Interviewer: The target is peptide deformylase: MNEADFSGAAATAQATPILIAPQAVLRQKGRVVRPEDMAALREGLPGMFAAMYQAPGIGLAAPQIGISMRYAIVDLGEEDAREPIVLINPEIISESEVLHSREEGCLSLPNQYAEVVRPEAVRVRYTSLAGEQIERDVDGLLATCIQHEIDHLDGVLFVDHLSALRRNMILRRLAKEQKAKRG

The starting design is a 63-residue minibinder: MSSDESYAEFYARRIERQIKENLPEETFRELKKRLDSLGNDEEKLEEYARYLREEYGVEIFRI

Co-folded model of the target and the binder:
């Protein structure tokens, strides 16, 4: 099965719960995906895509669903023209000198948004579901999304790119909002 | 996102989808008229997305 098959299977899958900061796994560095991990990884993909699509999001990293491993999914497509990418063991191997500011939010930090400055373009290396090593030059929103997801694999949240004051204010606000939701 | 789609085009398309899927038809039609008037202005589209989150509880997308 390829990326499109798993993305399509999301339509009938139960969405995997998305963990909210400050869950400990969100701060861990994910371990490298090995060949023996691939069966379990594939089994979880339909629920992972369902979680991302239903939220709605355009990216989701394995730590966000409780798995401390180095893979993530991205899809900037629409329901009738899905463009799923599965990033296994992704690495940024070069970054543009040109930076870009973009508003980011995160499925693990609901209702929290901030402008984040990142390289406008990157070259990413990753393994596909088919096991092929891929290198791509990406820019724009796709580059932002891939960098955001790779950060998750290193235990880094988008608020970590902000001043300590702003980050702590956001995390405190998130904690208050989550407490109020529970009652 | 296709290789030729601009960020503004992507954002506008996602806004339209979310207001259509989450709001009554009459409300959707009103909000779509406002959306269409913004054209491909990224700053105005991001501002409109914030307005929709605050006033209608509509999430456009998160990374």
């Amino acid at each position: 099965m390829n990326e499109a098959d798993f993305s399509g299977a999301a339509a009938t899958a139960q969405a995997t719960p998305i963990l909210i900061a400050p869950q400990a796994v969100l701060r861990q560095k994910g371990r490298v995906v090995r060949p023996e991990d691939m069966a379990a990884l594939r089994e979880g993909l339909p629920g992972m895509f369902a979680a991302m699509y239903q939220a709605p999001g355009i990216g989701l990293a394995a730590p966000q669903i409780g798995i401390s491993m180095r893979y993530a999914i991205v899809d900037l497509g629409e329901e009738d023209a899905r463009e799923p990418i599965v990033l296994i063991n992704p690495e940024i191997i070069s970054e543009s000198e040109v930076l870009h500011s973009r508003e980011e939010g995160c499925l693990s930090l609901p209702n929290q948004y901030a402008e984040v400055v990142r390289p406008e373009a990157v070259r990413v290396r990753y393994t596909s579901l088919a096991g092929e090593q891929i290198e791509r030059d990406v820019d724009g929103l796709l580059a932002t999304c891939i960098q955001h997801e790779i950060d998750h694999l290193d235990g880094v949240l988008f608020v970590d790119h902000l001043s300590a004051l702003r980050r702590n204010m956001i995390l405190r606000r998130l904690a208050k909002e989550q407490k109020a939701k529970r009652g | 996102m296709s290789s030729d789609e601009s960020y503004a085009e992507f954002y506008a398309r996602r806004i339209e989808r979310q207001i259509k899927e989450n709001l009554p038809e009459e409300t959707f039609r009103e909000l779509k008229k406002r959306l269409d008037s913004l054209g491909n202005d990224e700053e105005k589209l991001e501002e409109y997305a914030r307005y929709l989150r605050e006033e209608y509880g509509v999430e456009i997308f998160r990374i």

How does it sit?

Designer: Its tail, from Glu59 to Ile63, lies along target loops around Ile58 and Gly105, making backbone hydrogen bonds. Its first helix rests on the target's Leu76 and Leu141 and offers arginines to Glu78, while its third helix faces Glu103, Tyr113 and Glu115. The structures here are predicted, and every binding outcome is computed from them rather than measured.

Interviewer: How does Arg62→Asn in the binder affect the favourability of binding?

Designer: It is predicted to be essentially unaffected. Asparagine keeps the backbone hydrogen bonds to the target's Pro56 and Ile58 and still nestles against Gly105, Cys106 and Leu107. It loses contact with Tyr113 but bonds to the Cys106 backbone, possibly an even trade. The starting design remains the incumbent.

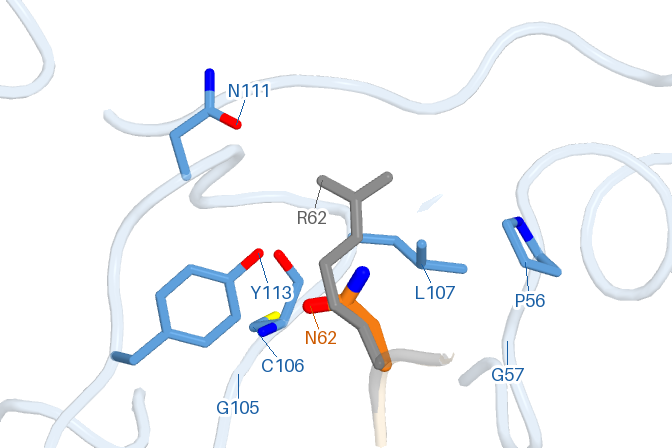
Arg62→Asn near the target's Pro56, Cys106 and Tyr113, with the old side chain gray, the new one orange and target residues blue. Throughout, dashed lines are the polar contacts of just the one model drawn; some don't hold up in repeat predictions, and the text doesn't count them.

Interviewer: Does Tyr7→Phe reduce the binder's affinity?

Designer: Yes, predicted affinity falls, so tyrosine stays. In the first helix, tyrosine touches the target's Arg102 and Leu141, whereas phenylalanine reaches only Leu141. The binder's Glu42 gains a salt bridge to Arg102, but its Met1 loses contact with Leu76. The hydroxyl probably suits this boundary between charged and greasy surface.

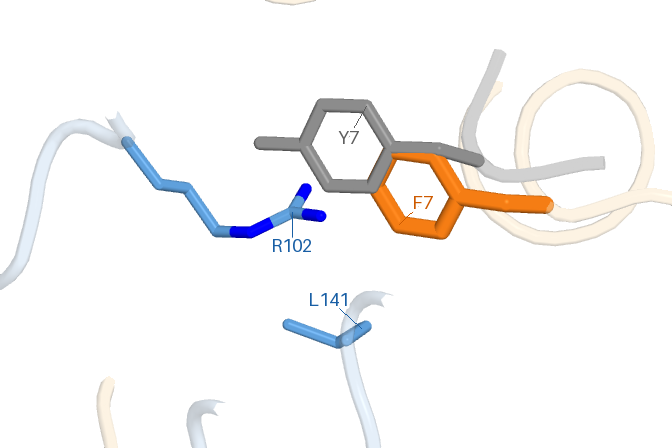
Tyr7→Phe beside the target's Arg102 and Leu141.

Interviewer: How does the Glu59→Tyr candidate fare against the incumbent?

Designer: Far worse in the prediction, and it is dropped. Glutamate in the tail leans on the target's Pro56 and hydrogen-bonds to Tyr113. With tyrosine, the model cannot place the binder reliably, so I can only infer that a bulky ring is a poor replacement for that carboxylate.

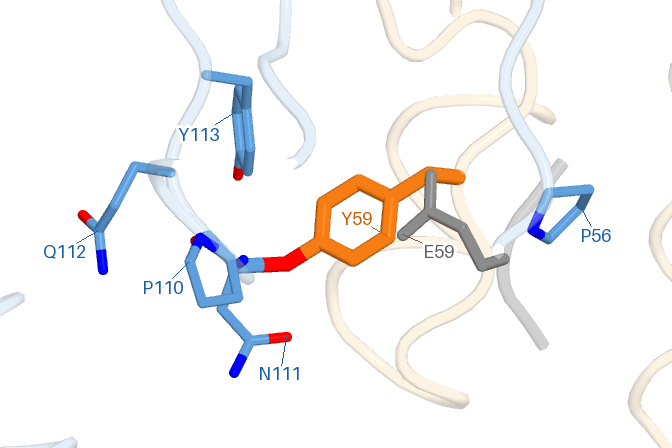
Glu59→Tyr near the target's Pro56, Asn111 and Tyr113.

Interviewer: Weaker or stronger with Ile63→Met?

Designer: Stronger, as modelled, and this becomes the incumbent. The terminal isoleucine sits among the target's Ile58, Glu104, Cys145 and His148, with a backbone bond to Gly105. Methionine keeps all that, reaches Thr144, and adds hydrogen bonds from its backbone to Leu107 and His148. The binder's Met1 also meets Leu141. A longer, unbranched side chain probably fills the pocket better.

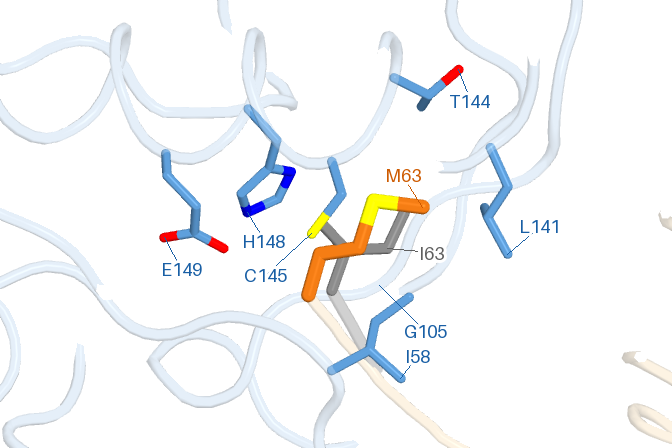
Ile63→Met among the target's Ile58, Thr144, Cys145 and His148.

Interviewer: With Met63 in place, what does Arg62→Asn do to binding?

Designer: Predicted binding is about unchanged, so arginine stays. Here it also hydrogen-bonds to the backbone of the target's Ala55. Asparagine gives up that bond and the Tyr113 contact, gains a bond to the Cys106 backbone, and preserves the main-chain pairing with Pro56 and Ile58.

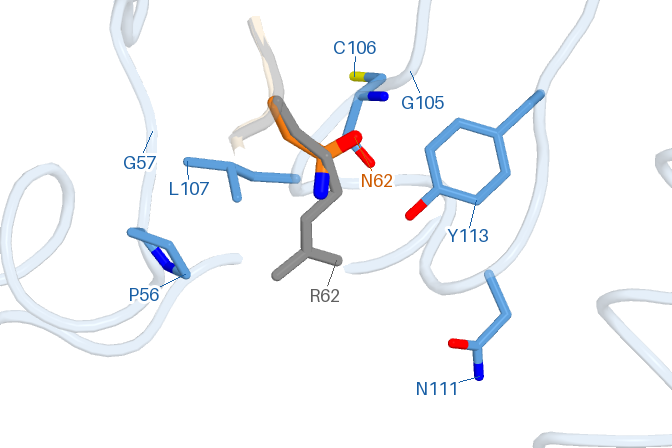
Arg62→Asn beside the target's Pro56, Gly105, Cys106 and Tyr113.

Interviewer: Does Ala49→Asn lower affinity?

Designer: Yes, the predicted drop is large, and alanine is kept. Neither residue makes lasting contact with the target from this spot in the third helix. Elsewhere, the binder's Arg62 loses its backbone bond to Pro56, Phe61 replaces Met1 against Leu141, and Glu46 moves away from Glu115. Asparagine suits helices less well than alanine and may disturb the fold, though the contacts don't establish that.

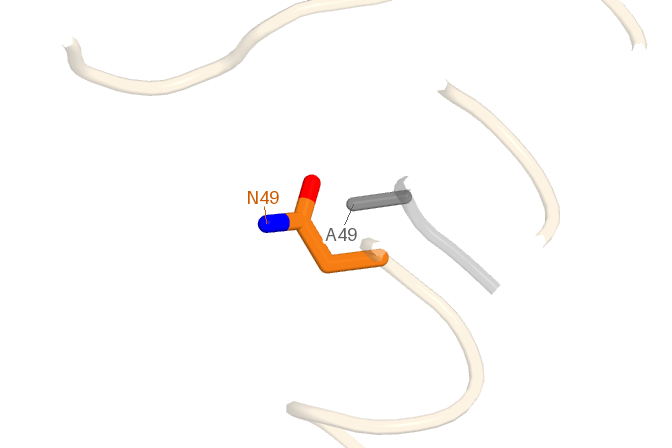
Ala49→Asn, with no target residue close enough to be drawn.

Interviewer: How does Glu59→Arg compare with the incumbent?

Designer: It is predicted to fare far worse and is discarded. As with tyrosine, no trustworthy bound arrangement emerges. Both replacements are larger and lack the negative charge, which suggests that glutamate's fit between the target's Pro56 and Tyr113 matters, without separating size from charge.

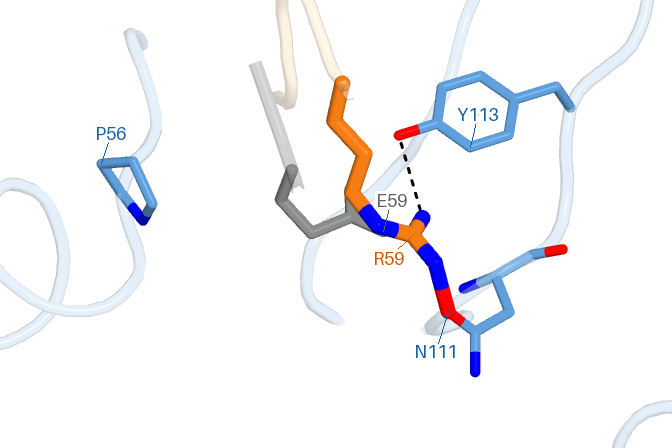
Glu59→Arg near the target's Pro56, Asn111 and Tyr113.

Interviewer: Is binding weaker or stronger with Met63→Phe?

Designer: Neither, by the prediction, so methionine stays. The ring keeps methionine's packing partners and adds the target's Leu141. The backbone bond to Gly105 survives, while those to Leu107 and His148 go. The pocket seems to have room for a ring without rewarding it.

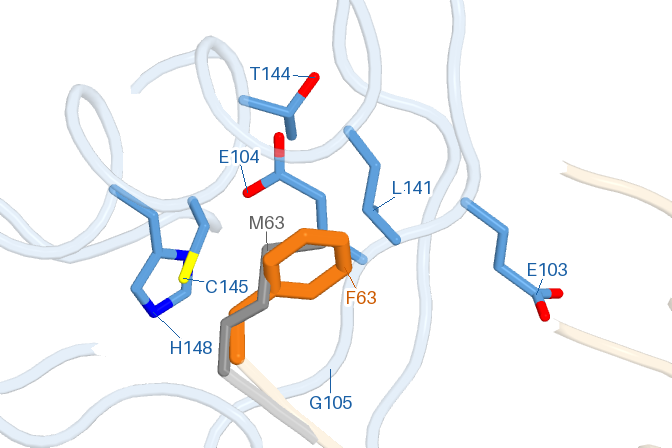
Met63→Phe among the target's Leu141, Thr144, Cys145 and His148.

Interviewer: How is the favourability of binding affected by Phe10→Tyr?

Designer: It goes up in the model, making this the new incumbent. The first-helix ring still lies against the target's Leu76 and Leu141, and the added hydroxyl hydrogen-bonds to the Leu76 backbone. That bond plausibly outweighs the losses nearby, where the binder's Arg13 stops packing against Glu78 and Arg14 loses its bond to the Gly77 backbone.

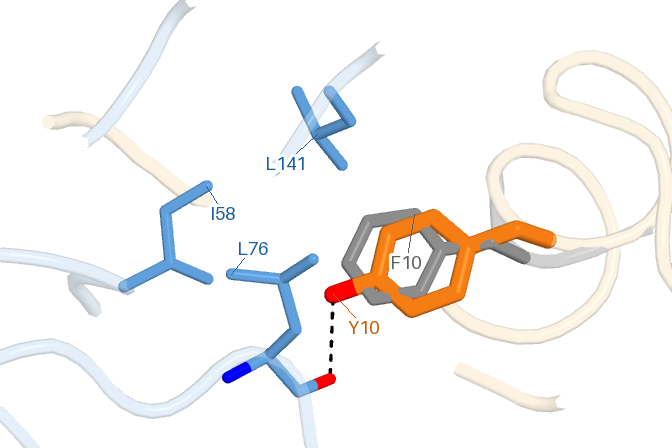
Phe10→Tyr beside the target's Ile58, Leu76 and Leu141.

Interviewer: Does Glu46→Ala reduce affinity?

Designer: No, predicted affinity stays about level, and the incumbent stands. This third-helix glutamate sits near the target's Glu115, like charge facing like. Alanine removes that pairing but makes no steady contact of its own, so relieving the repulsion apparently isn't enough.

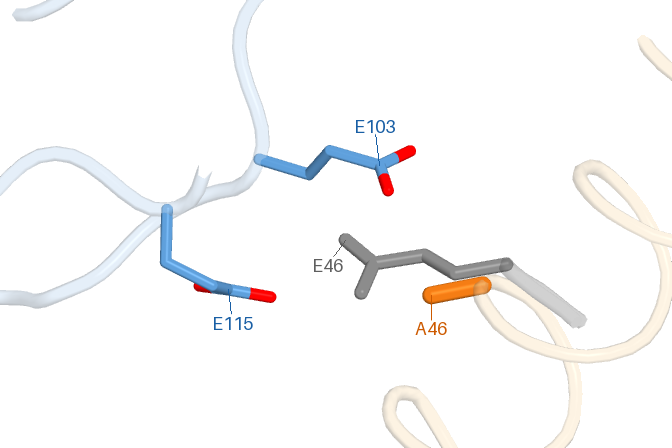
Glu46→Ala near the target's Glu103 and Glu115.

Interviewer: How does the Glu46→Lys candidate fare?

Designer: It is predicted to fare better and takes over as incumbent. Lysine turns the like-charge pairing with the target's Glu115 into a salt bridge. The binder's Arg14 also gains a bond to the Leu76 backbone, while Met1 stops packing against Leu76. Since alanine made little difference, the gain probably comes from the added attraction.

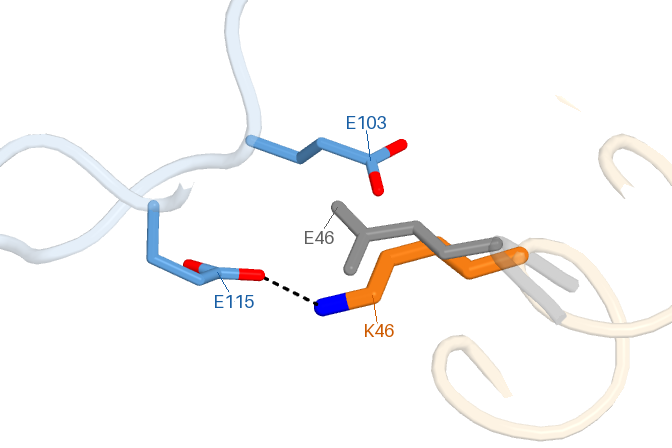
Glu46→Lys near the target's Glu103 and Glu115.

Interviewer: Weaker or stronger with Arg62→Asn, now that Tyr10 and Lys46 are present?

Designer: Neither, as computed, and arginine remains. Asparagine loses the target's Ala55 and Tyr113, this time without a bond to Cys106 in return. The backbone pairing and the packing along Gly105 to Leu107 persist, suggesting that these matter more than arginine's charged tip.

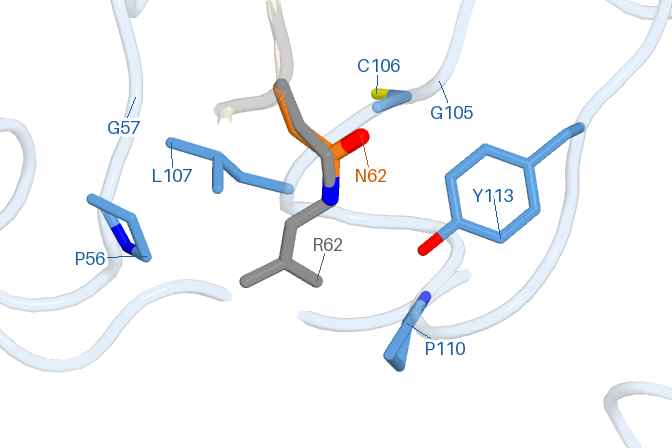
Arg62→Asn near the target's Pro56, Leu107 and Tyr113.

Interviewer: What does Phe28→Tyr do to binding?

Designer: Predicted binding hardly moves, and phenylalanine stays. The position is in the binder's second helix, where neither ring engages the target, so the hydroxyl has no partner across the interface.

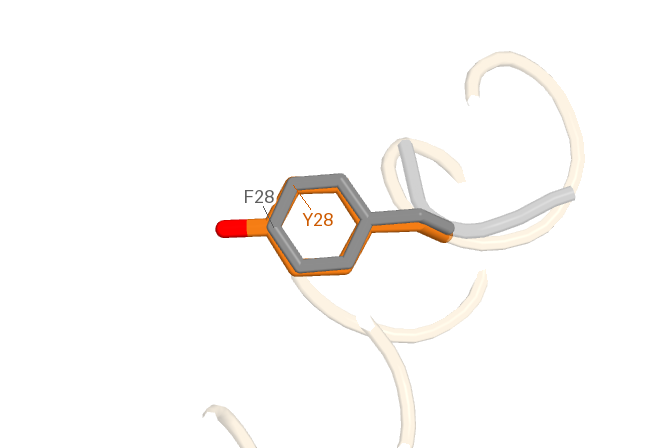
Phe28→Tyr, with no target residue near enough to appear.

Interviewer: Does Met63→Tyr cost affinity?

Designer: No, the prediction leaves it roughly as is, and methionine is retained. Tyrosine keeps the pocket contacts and the backbone bond to the target's Gly105, and adds Leu141. The binder's Lys46 also settles against Glu103. Neither addition brings an evident benefit.

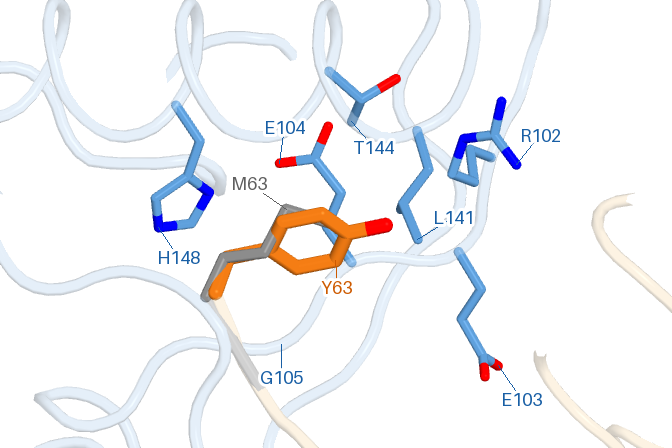
Met63→Tyr among the target's Glu104, Leu141, Thr144 and His148.

Interviewer: How does Ile60→Ala fare against the incumbent?

Designer: About equally in the model, so it isn't adopted. Either side chain only grazes the target's Pro56, leaving little to lose at this tail position. Nearby, the binder's Arg62 switches a hydrogen bond from the Ala55 backbone to that of Cys106.

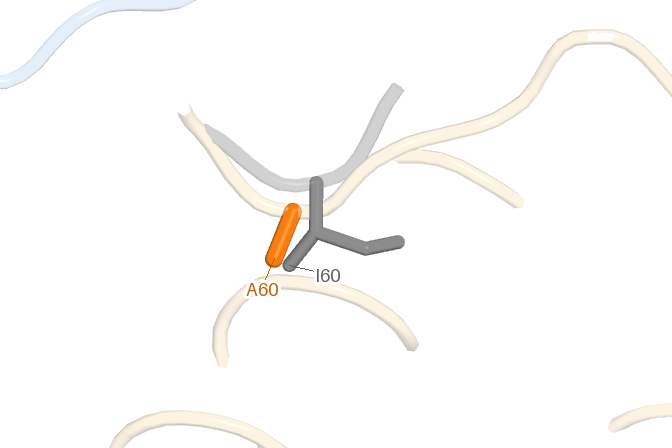
Ile60→Ala, with no target residue within drawing range.

Interviewer: And Met63→Phe on the present incumbent, weaker or stronger?

Designer: Neither, according to the prediction, and methionine stays. Both residues have the same backbone bond to the target's Gly105, and phenylalanine's extra contact with Leu141 again brings no clear gain. Both rings and methionine reach Thr144, which isoleucine did not, so that reach may be what counts.

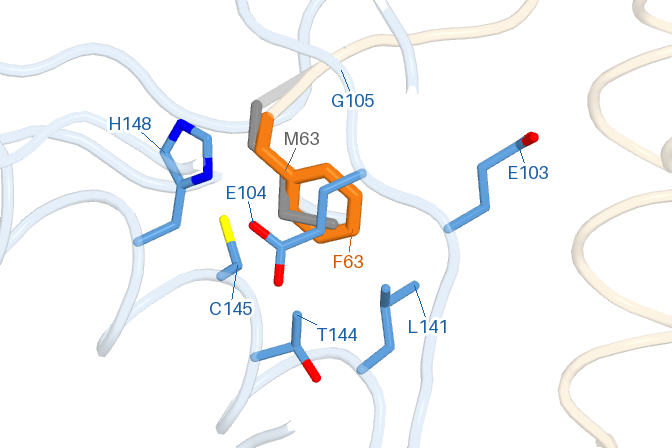
Met63→Phe beside the target's Gly105, Leu141, Thr144 and His148.

Interviewer: Which design is best overall?

Designer: The one carrying Phe10→Tyr/Glu46→Lys/Ile63→Met. It is predicted to bind far better than the start, with a confidently modelled interface.

Its sequence is: MSSDESYAEYYARRIERQIKENLPEETFRELKKRLDSLGNDEEKLKEYARYLREEYGVEIFRM

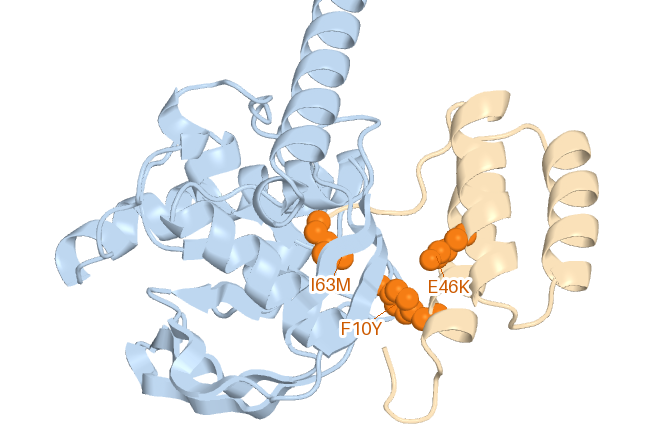
The whole final complex, with the target pale blue, the binder pale orange and the side chains that differ from the start as orange spheres.

Interviewer: What does this target want from a binder?

Designer: The predictions favor a tail whose backbone pairs with the target's Pro56, Ile58 and Gly105. Binder position 63 does best with a long or aromatic side chain reaching Thr144, with methionine, phenylalanine and tyrosine roughly equivalent. Position 62 accepts arginine or asparagine, and position 60 tolerates alanine, but position 59 favors glutamate, bonded to the target's Tyr113.

On the first helix, they favor tyrosines at positions 7 and 10, both against the target's Leu141, with the former also touching Arg102 and the latter bonding to the Leu76 backbone. Positive charge suits the acidic surroundings. The binder's Lys46 pairs with Glu115, and although their roles are untested, Arg50 pairs with Glu103 and Arg13, Arg14 and Arg17 with Glu78.

The predictions argue against tyrosine or arginine at binder position 59, removing the Tyr7 hydroxyl, and asparagine in place of Ala49, a position that appears to matter even without a steady target contact.